A tryptophan on a loop, just ahead of two closely spaced cysteines, is the most distinctive residue of this site on the thioredoxin domain of HCF164, a chloroplast thioredoxin-like protein from rice (Oryza sativa subsp. japonica). The binder is a nanobody, followed here through a ranked series of variants. Every structure is predicted and every binding outcome is computed from those structures, with nothing measured.

The target sequence: SSASQDAGNPTFPNKDLSRRIALASTIGAVGLFAYQRLDFGGVSLKDLAANATPYEEALSNGKPTVVEFYADWCEVCRELAPDVYKVEQQYKDRVNFVMLNVDNTKWEQELDEFGVEGIPHFAFLDKEGNEEGNVVGRLPKQYFLDNVVALAS

The starting nanobody: EVQLVESGGGLVQPGGSLRLSCAASGFTFRLPPMYWVRQAPGKGLEWVSEISHDGSTTKYPQSVRGRFTISRDNAKNTLYLQMNSLRPEDTAVYYCAKPEPDVPEPGTIPDDDVRGQGTLVTVSS

A model of the two together, with the target as the first chain:
């Protein structure tokens, strides 16, 4: 999100100006933003992380696993959170959904082992824990769903 | 513990050049974007530059564009700022910075927990 956008502006990061405008705009467009907030305000990265299966449990419970490597500062991760949540609610009985914060040094070995070079990074593990694939960065929600469906079958 | 250690500051004449370095540890350096910010005497913090995680995208305010170049070496966990054509108004303590949590406001600069001690650049004849 810090890519070659308006390089002459002193904003830091530049998306904060948009968020400040959105907060101010809430007063001016209450109906529309209130409706949109209901869709967005129900799910954040912190909400996903709080509901996520602990990694150690996911490795031992015999279910396939989706591991998301994320950070609180990751705008794309925040952007995807509602879609990840919807898929999680649909598949939580058959698939573990694990979230590993890349700022937590506890996961340093996993970052290297999974080859994490950018975030969000989704790894798809079969029920034996073997990685069958991964997806990195911004992705269409249908693509994420398709990978979870394949993992769950 | 996150640590950022800036170096390379000094006294230079107007028109001179300096290269600042920032050694990073305590987090996975290759993943976040990184920033330089500065604080002139008696002033607040001012954003100076931003670089994406892989170095492919850089951003500068108009006050430094064309004179300053940010770069990073992810293998050495080091962030750099090449400063050319220095002016007296560039006099400041320069800090490197790591991003803060998930809802930053426009113009928000990371708090003291995510920047180093700074390195002083003085541009004076």
């Amino acid at each position: 999100s810090s890519a070659s956008q308006d390089a002459g502006n002193p904003t830091f990061p530049n998306k904060d100006l948009s968020r400040r405008i959105a907060l101010a705009s809430t007063i001016g467009a209450v109906g529309l933003f209130a409706y949109q907030r209901l869709d967005f305000g129900g799910v954040s990265l912190k909400d996903l992380a709080a509901n996520a299966t602990p990694y150690e449990e996911a490795l031992s419970n015999g279910k396939p696993t989706v591991v998301e490597f994320y950070a609180d500062w990751c705008e794309v991760c925040r952007e995807l959170a509602p879609d990840v949540y919807k898929v999680e609610q649909q598949y939580k009985d058959r698939v573990n959904f694990v979230m590993l914060n890349v700022d937590n040094t506890k996961w340093e070995q996993e970052l290297d082992e999974f080859g994490v070079e950018g975030i969000p990074h989704f790894a798809f593990l079969d029920k034996e824990g073997n990685e069958e694939g991964n997806v990195v960065g911004r992705l269409p929600k249908q693509y994420f769903l398709d990978n979870v469906v394949a993992l769950a079958s | 513990e996150v640590q950022l250690v800036e170096s390379g500051g000094g006294l230079v004449q107007p028109g001179g050049s300096l290269r600042l370095s920032c050694a990073a540890s305590g987090f996975t350096f290759r993943l976040p974007p990184m920033y330089w910010v500065r604080q002139a005497p008696g002033k607040g913090l001012e954003w100076v530059s931003e670089i994406s995680h892989d170095g492919s995208t850089t951003k500068y305010p108009q006050s430094v564009r064309g004179r300053f170049t940010i770069s990073r070496d992810n293998a050495k966990n080091t962030l750099y700022l090449q400063m050319n054509s220095l002016r007296p108004e560039d006099t400041a303590v320069y800090y490197c910075a790591k991003p803060e949590p998930d809802v930053p406001e426009p113009g928000t600069i990371p708090d003291d927990d995510v920047r180093g001690q700074g390195t002083l650049v003085t541009v004076s004849s």

Residues are numbered sequentially along each chain, without an antibody numbering scheme. The target's tryptophan is Trp73, and the site also includes nonpolar Val102, Leu111 and Val116, acidic Asp103, Asp112 and Glu117, and a helix bearing Glu75 and Arg78. All mutations are in the binder, and each trial is compared with the parent sequence, meaning the best design up to that point.

What happens when Pro104, a CDR3 residue that grazes the target's Arg78, is mutated to Gln?

Predicted affinity stays about the same, and the parent sequence is kept. The glutamine lies against Arg78 and hydrogen bonds to it, while the binder shifts on the target. The new bond may do little more than replace bonds that both side chains would otherwise make with water.

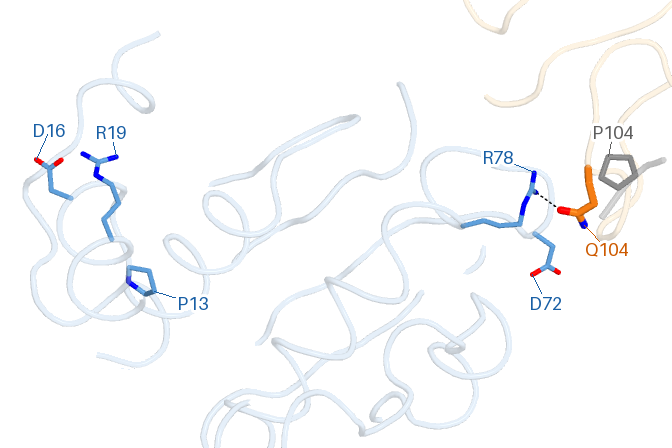
Pro104 to Gln, with the old side chain gray, the new one orange and target residues, including Asp72 and Arg78, blue. Each close-up shows one of several predicted models, with close polar atoms joined by dashes; only those that persist from model to model count as bonds in the text.

How does Gly107 to Ser fare, at a CDR3 position that lightly touches the target's Thr11 and Phe12?

There is no appreciable change in predicted affinity, so glycine stays. The binder adopts a different pose, in which the serine has no lasting target contact. The glycine's faint contacts probably contribute little.

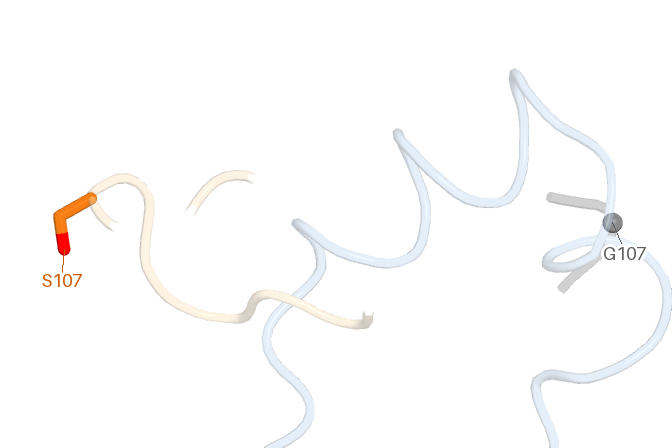
Gly107 to Ser, with the old binder laid onto the new pose and no target residue near enough to draw.

What comes of pairing Val103 to Trp with Glu105 to Gly, when neither original CDR3 residue has steady contact with the target?

Predicted affinity rises, and both mutations enter the parent sequence. The pose shifts, yet neither new residue consistently touches the target. The contacts therefore leave the gain unexplained, and neither mutation can be credited alone.

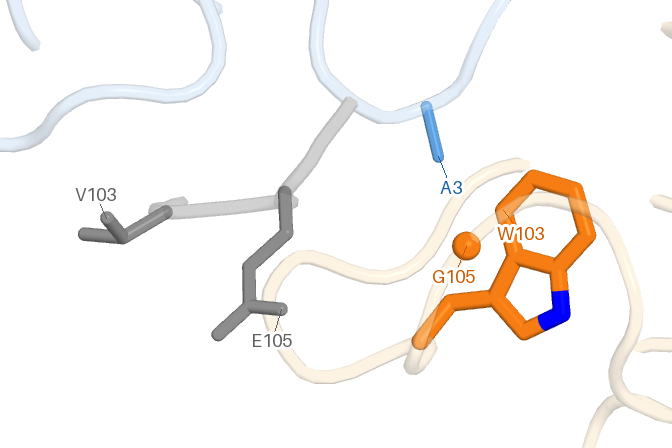
Val103 to Trp and Glu105 to Gly near the target's Ala3, with the old binder laid onto the new pose.

Pro99 in CDR3 rests against the target's Trp73, so what does Pro99 to Phe do?

It makes predicted affinity fall steeply, and proline is retained. The variant cannot be placed on the target with confidence, leaving no new contacts to read. Proline restrains a loop and offers a compact ring that sits well on an aromatic face, and phenylalanine plausibly upsets both the shape and the fit.

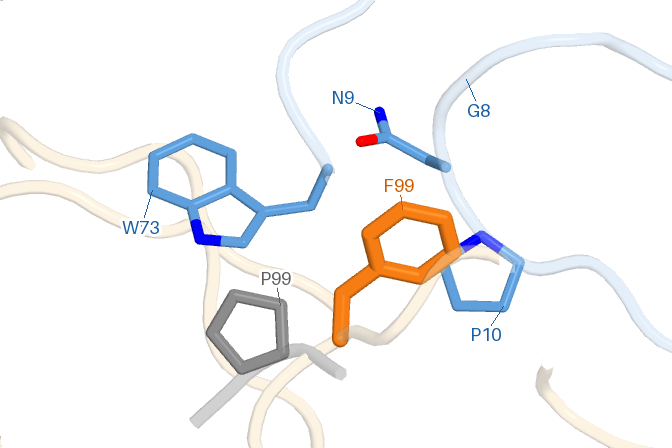
Pro99 to Phe, shown with the target's Gly8, Asn9, Pro10 and Trp73.

What about Arg30 to Asn in CDR1, where the arginine forms salt bridges with the target's Asp112 and Glu117 and hydrogen bonds to the backbone of its Val116?

A large fall in predicted affinity follows, and the mutation is dropped. No reliable pose emerges. Asparagine is shorter and uncharged, so it probably cannot reach or complement this acidic patch as arginine does.

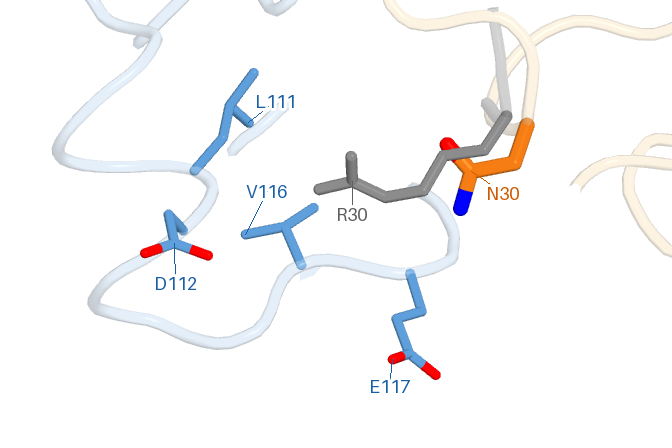
Arg30 to Asn, shown with the target's Leu111, Asp112, Val116 and Glu117.

What is the effect of Glu100 to Gly, where the CDR3 glutamate only brushes the target's Trp73?

Here predicted affinity rises, and Gly100 is carried forward. The glycine touches Trp73 just as faintly, so contacts do not account for the result. Removing a negative charge near an acidic site might help, as might a freer backbone.

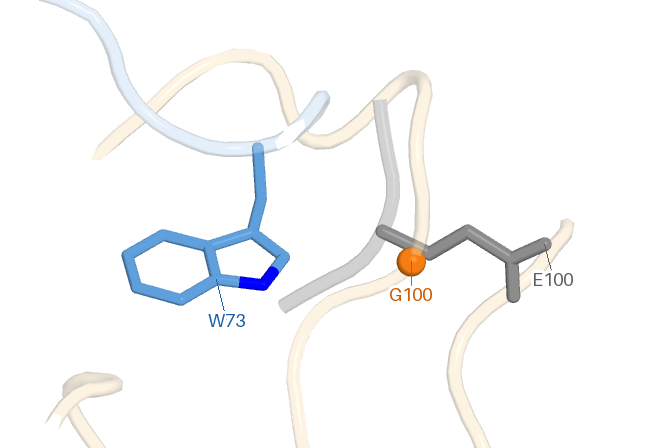
Glu100 to Gly beside the target's Trp73.

Lys98 in CDR3 makes a salt bridge with the target's Asp103, so how does Lys98 to Met compare?

Predicted affinity falls sharply, and lysine stays. Methionine makes only glancing contact with the target's Trp73 and Asp103. Because it is similar to lysine in size but has no charge, the lost salt bridge is the likely cause.

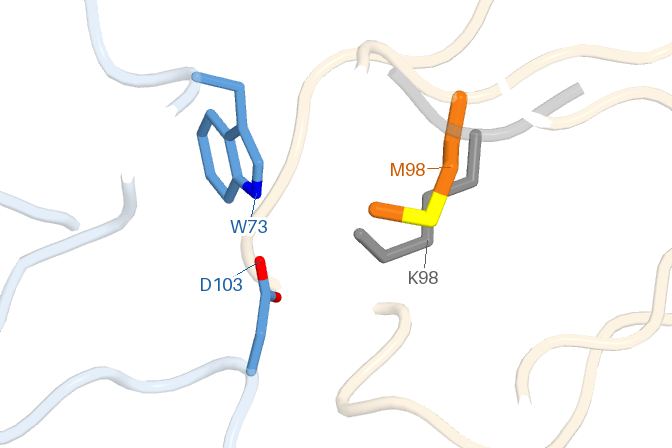
Lys98 to Met, shown with the target's Trp73 and Asp103.

What does Pro104 to Gln do in the present parent sequence, where the proline has no regular target contact?

The mutation brings a rise in predicted affinity and is kept. Gln104 just skims the target's Glu75 and Arg78, which is too little to explain the gain. The same mutation is neutral in the starting nanobody despite a hydrogen bond there, so its value seems to depend on the surrounding loop, which now contains Gly100, Trp103 and Gly105.

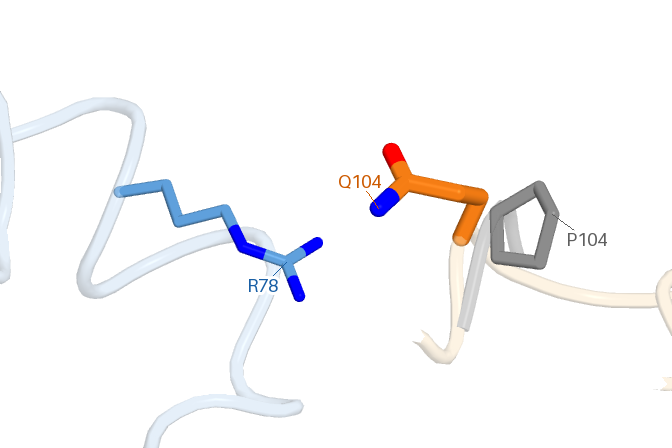
Pro104 to Gln beside the target's Arg78.

How does the design respond to Gly26 to Ser, at a CDR1 position in slight contact with the target's Thr105?

Predicted affinity holds roughly level, and the parent sequence is unchanged. Serine meets Thr105 as lightly as glycine does. Elsewhere, a hydrogen bond that the parent sequence makes between its Trp103 backbone and the target's Arg78 disappears, which suggests that this bond is not essential.

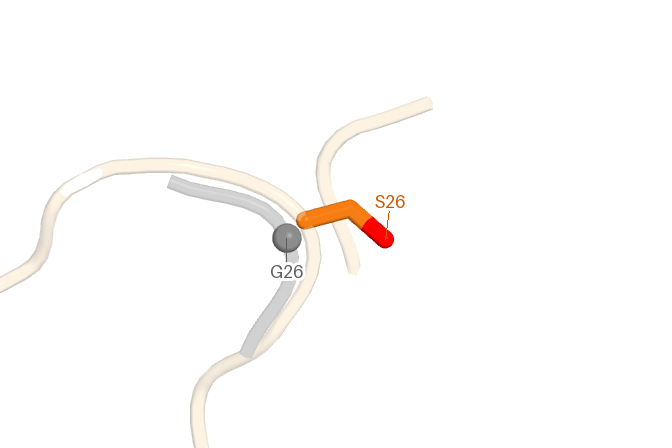
Gly26 to Ser, with no target residue close enough to draw.

What follows from His53 to Met in CDR2, where the histidine grazes the target's Glu117 and Gly118?

Predicted affinity falls, so histidine remains. Methionine settles against Gly118, and this closer contact offers no explanation for the loss. A polar side chain may simply be better suited to the neighbourhood of Glu117.

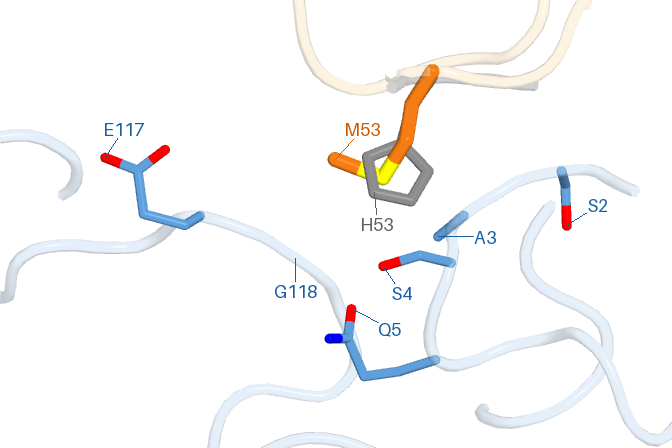
His53 to Met, shown with target residues including Gln5, Glu117 and Gly118.

With Arg30 now pairing with the target's Asp112 and bonding to the backbone of its Val116, how does Arg30 to Asp turn out?

The result is a fall in predicted affinity, and arginine is kept. Aspartate finds no stable partner, the pose shifts, and the binder's Leu31 loses its packing against Val116. Asparagine costs more in an earlier parent sequence without being negative, so the shared problem is probably the loss of arginine's reach and positive charge.

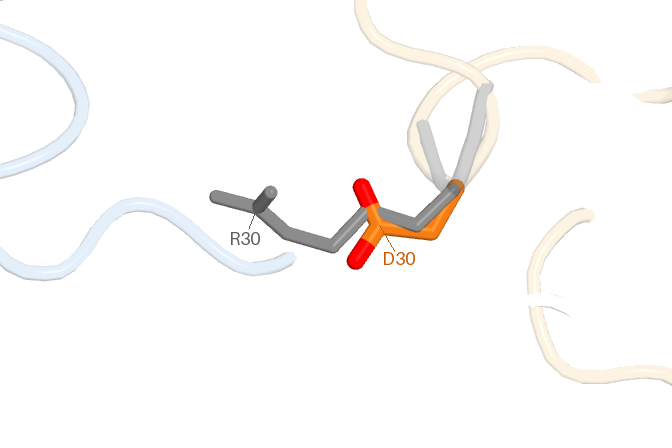
Arg30 to Asp, with the old binder laid onto the new pose and no target residue within drawing range.

Leu31 in CDR1 nestles against the target's Val102, Leu111, Val116 and Glu117, so what does Leu31 to Trp bring?

Predicted affinity falls a long way, and leucine stays. Tryptophan touches the same residues plus the target's Gly118 and Ile119, and in the shifted pose the binder's Thr28 gains hydrogen bonds to the target backbone at Val102 and Asp103. However, Thr28 leaves Leu111, the binder's Arg30 loses its bond to Val116, and its Trp103 comes off the target's Trp73. The bulky ring appears to lever the binder out of a better arrangement, a loss the added contacts do not repay.

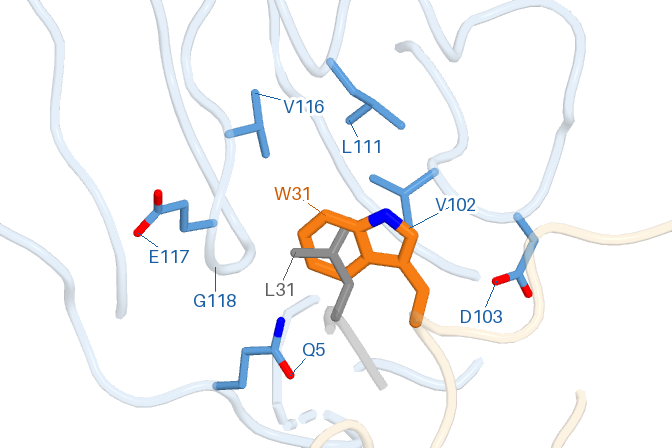
Leu31 to Trp among target residues including Val102, Leu111, Val116, Glu117 and Gly118.

What happens when Pro32 to Phe is combined with Ser56 to Thr, given that the CDR1 proline lies on the target's Trp73 and the CDR2 serine has no steady target contact?

Together they make predicted affinity fall, and neither is adopted. Phe32 presses on the target's Trp73, Val102 and Asp103, while Thr56 stays off the interface. The pose shifts, and the binder's His53 gains a hydrogen bond to the target's Glu117 backbone. Crowding around Trp73 is a plausible cause, although this trial cannot separate the two mutations.

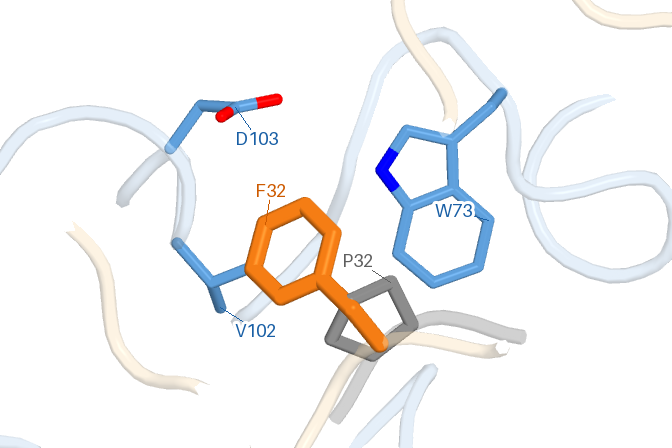
Pro32 to Phe, shown with the target's Trp73, Val102 and Asp103.

Pro33 in CDR1 also leans on the target's Trp73, so how does Pro33 to Trp fare?

The fall in predicted affinity is large, and proline is retained. In a shifted pose, Trp33 hydrogen bonds to the backbone of the target's Gln5 instead of resting on Trp73, and the binder's Pro101 backbone gains a bond to the target's Arg78. Tryptophan is probably too big for the space the proline occupies.

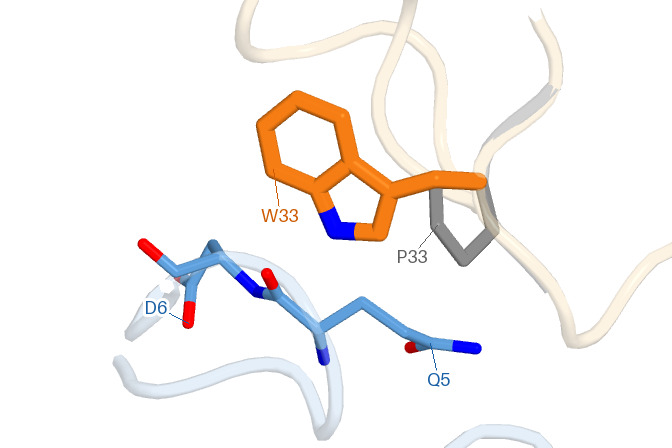
Pro33 to Trp near the target's Gln5 and Asp6, with the old binder laid onto the new pose.

What does Pro32 to Trp do on its own, replacing a proline that sits against the target's Trp73?

Predicted affinity falls heavily, and the parent sequence stands. The variant has no dependable pose to inspect. Taken with the trial containing Phe32, this suggests that the position suits a small, rigid ring better than a large aromatic one.

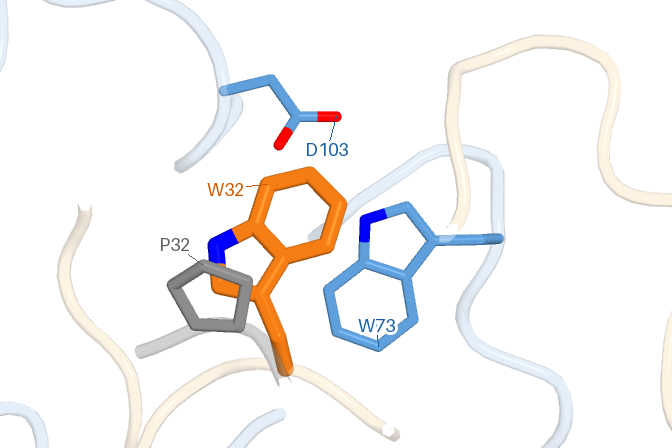
Pro32 to Trp, shown with the target's Trp73 and Asp103.

Which design ranks highest overall?

It is the one carrying Glu100 to Gly, Val103 to Trp, Pro104 to Gln and Glu105 to Gly, all in CDR3. Its predicted affinity is far above that of the start, and its interface is modelled with moderate confidence.

Its sequence: EVQLVESGGGLVQPGGSLRLSCAASGFTFRLPPMYWVRQAPGKGLEWVSEISHDGSTTKYPQSVRGRFTISRDNAKNTLYLQMNSLRPEDTAVYYCAKPGPDWQGPGTIPDDDVRGQGTLVTVSS

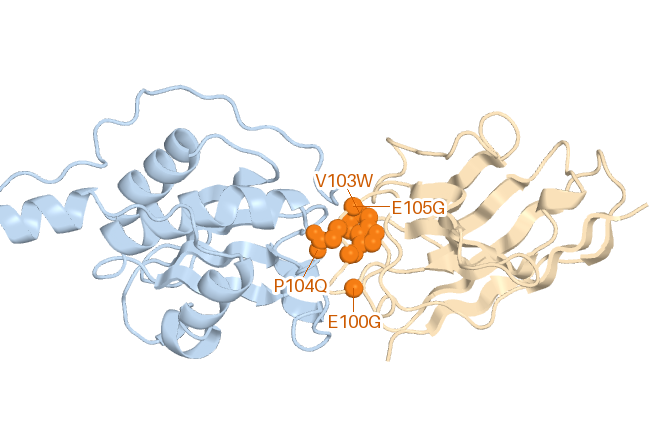
The whole final complex, with the target pale blue, the binder pale orange and the side chains that differ from the start as orange spheres.

What does this target want from a binder?

The predictions favor compact prolines at binder positions 32, 33 and 99 around the target's Trp73, joined in the final model by the binder's Trp103. They favor long, positive side chains at Arg30 and Lys98, facing the target's Asp112 and Asp103 respectively. A medium-sized nonpolar residue, Leu31, suits the target's Val102, Leu111 and Val116, with the binder's Thr28 alongside. CDR3 ranks best with Gly100, Trp103, Gln104 and Gly105 together, although direct contacts explain little of that preference.

The predictions argue against removing either positive charge, putting methionine at position 53, or placing large aromatic side chains at positions 31, 32, 33 or 99, even where they add contacts.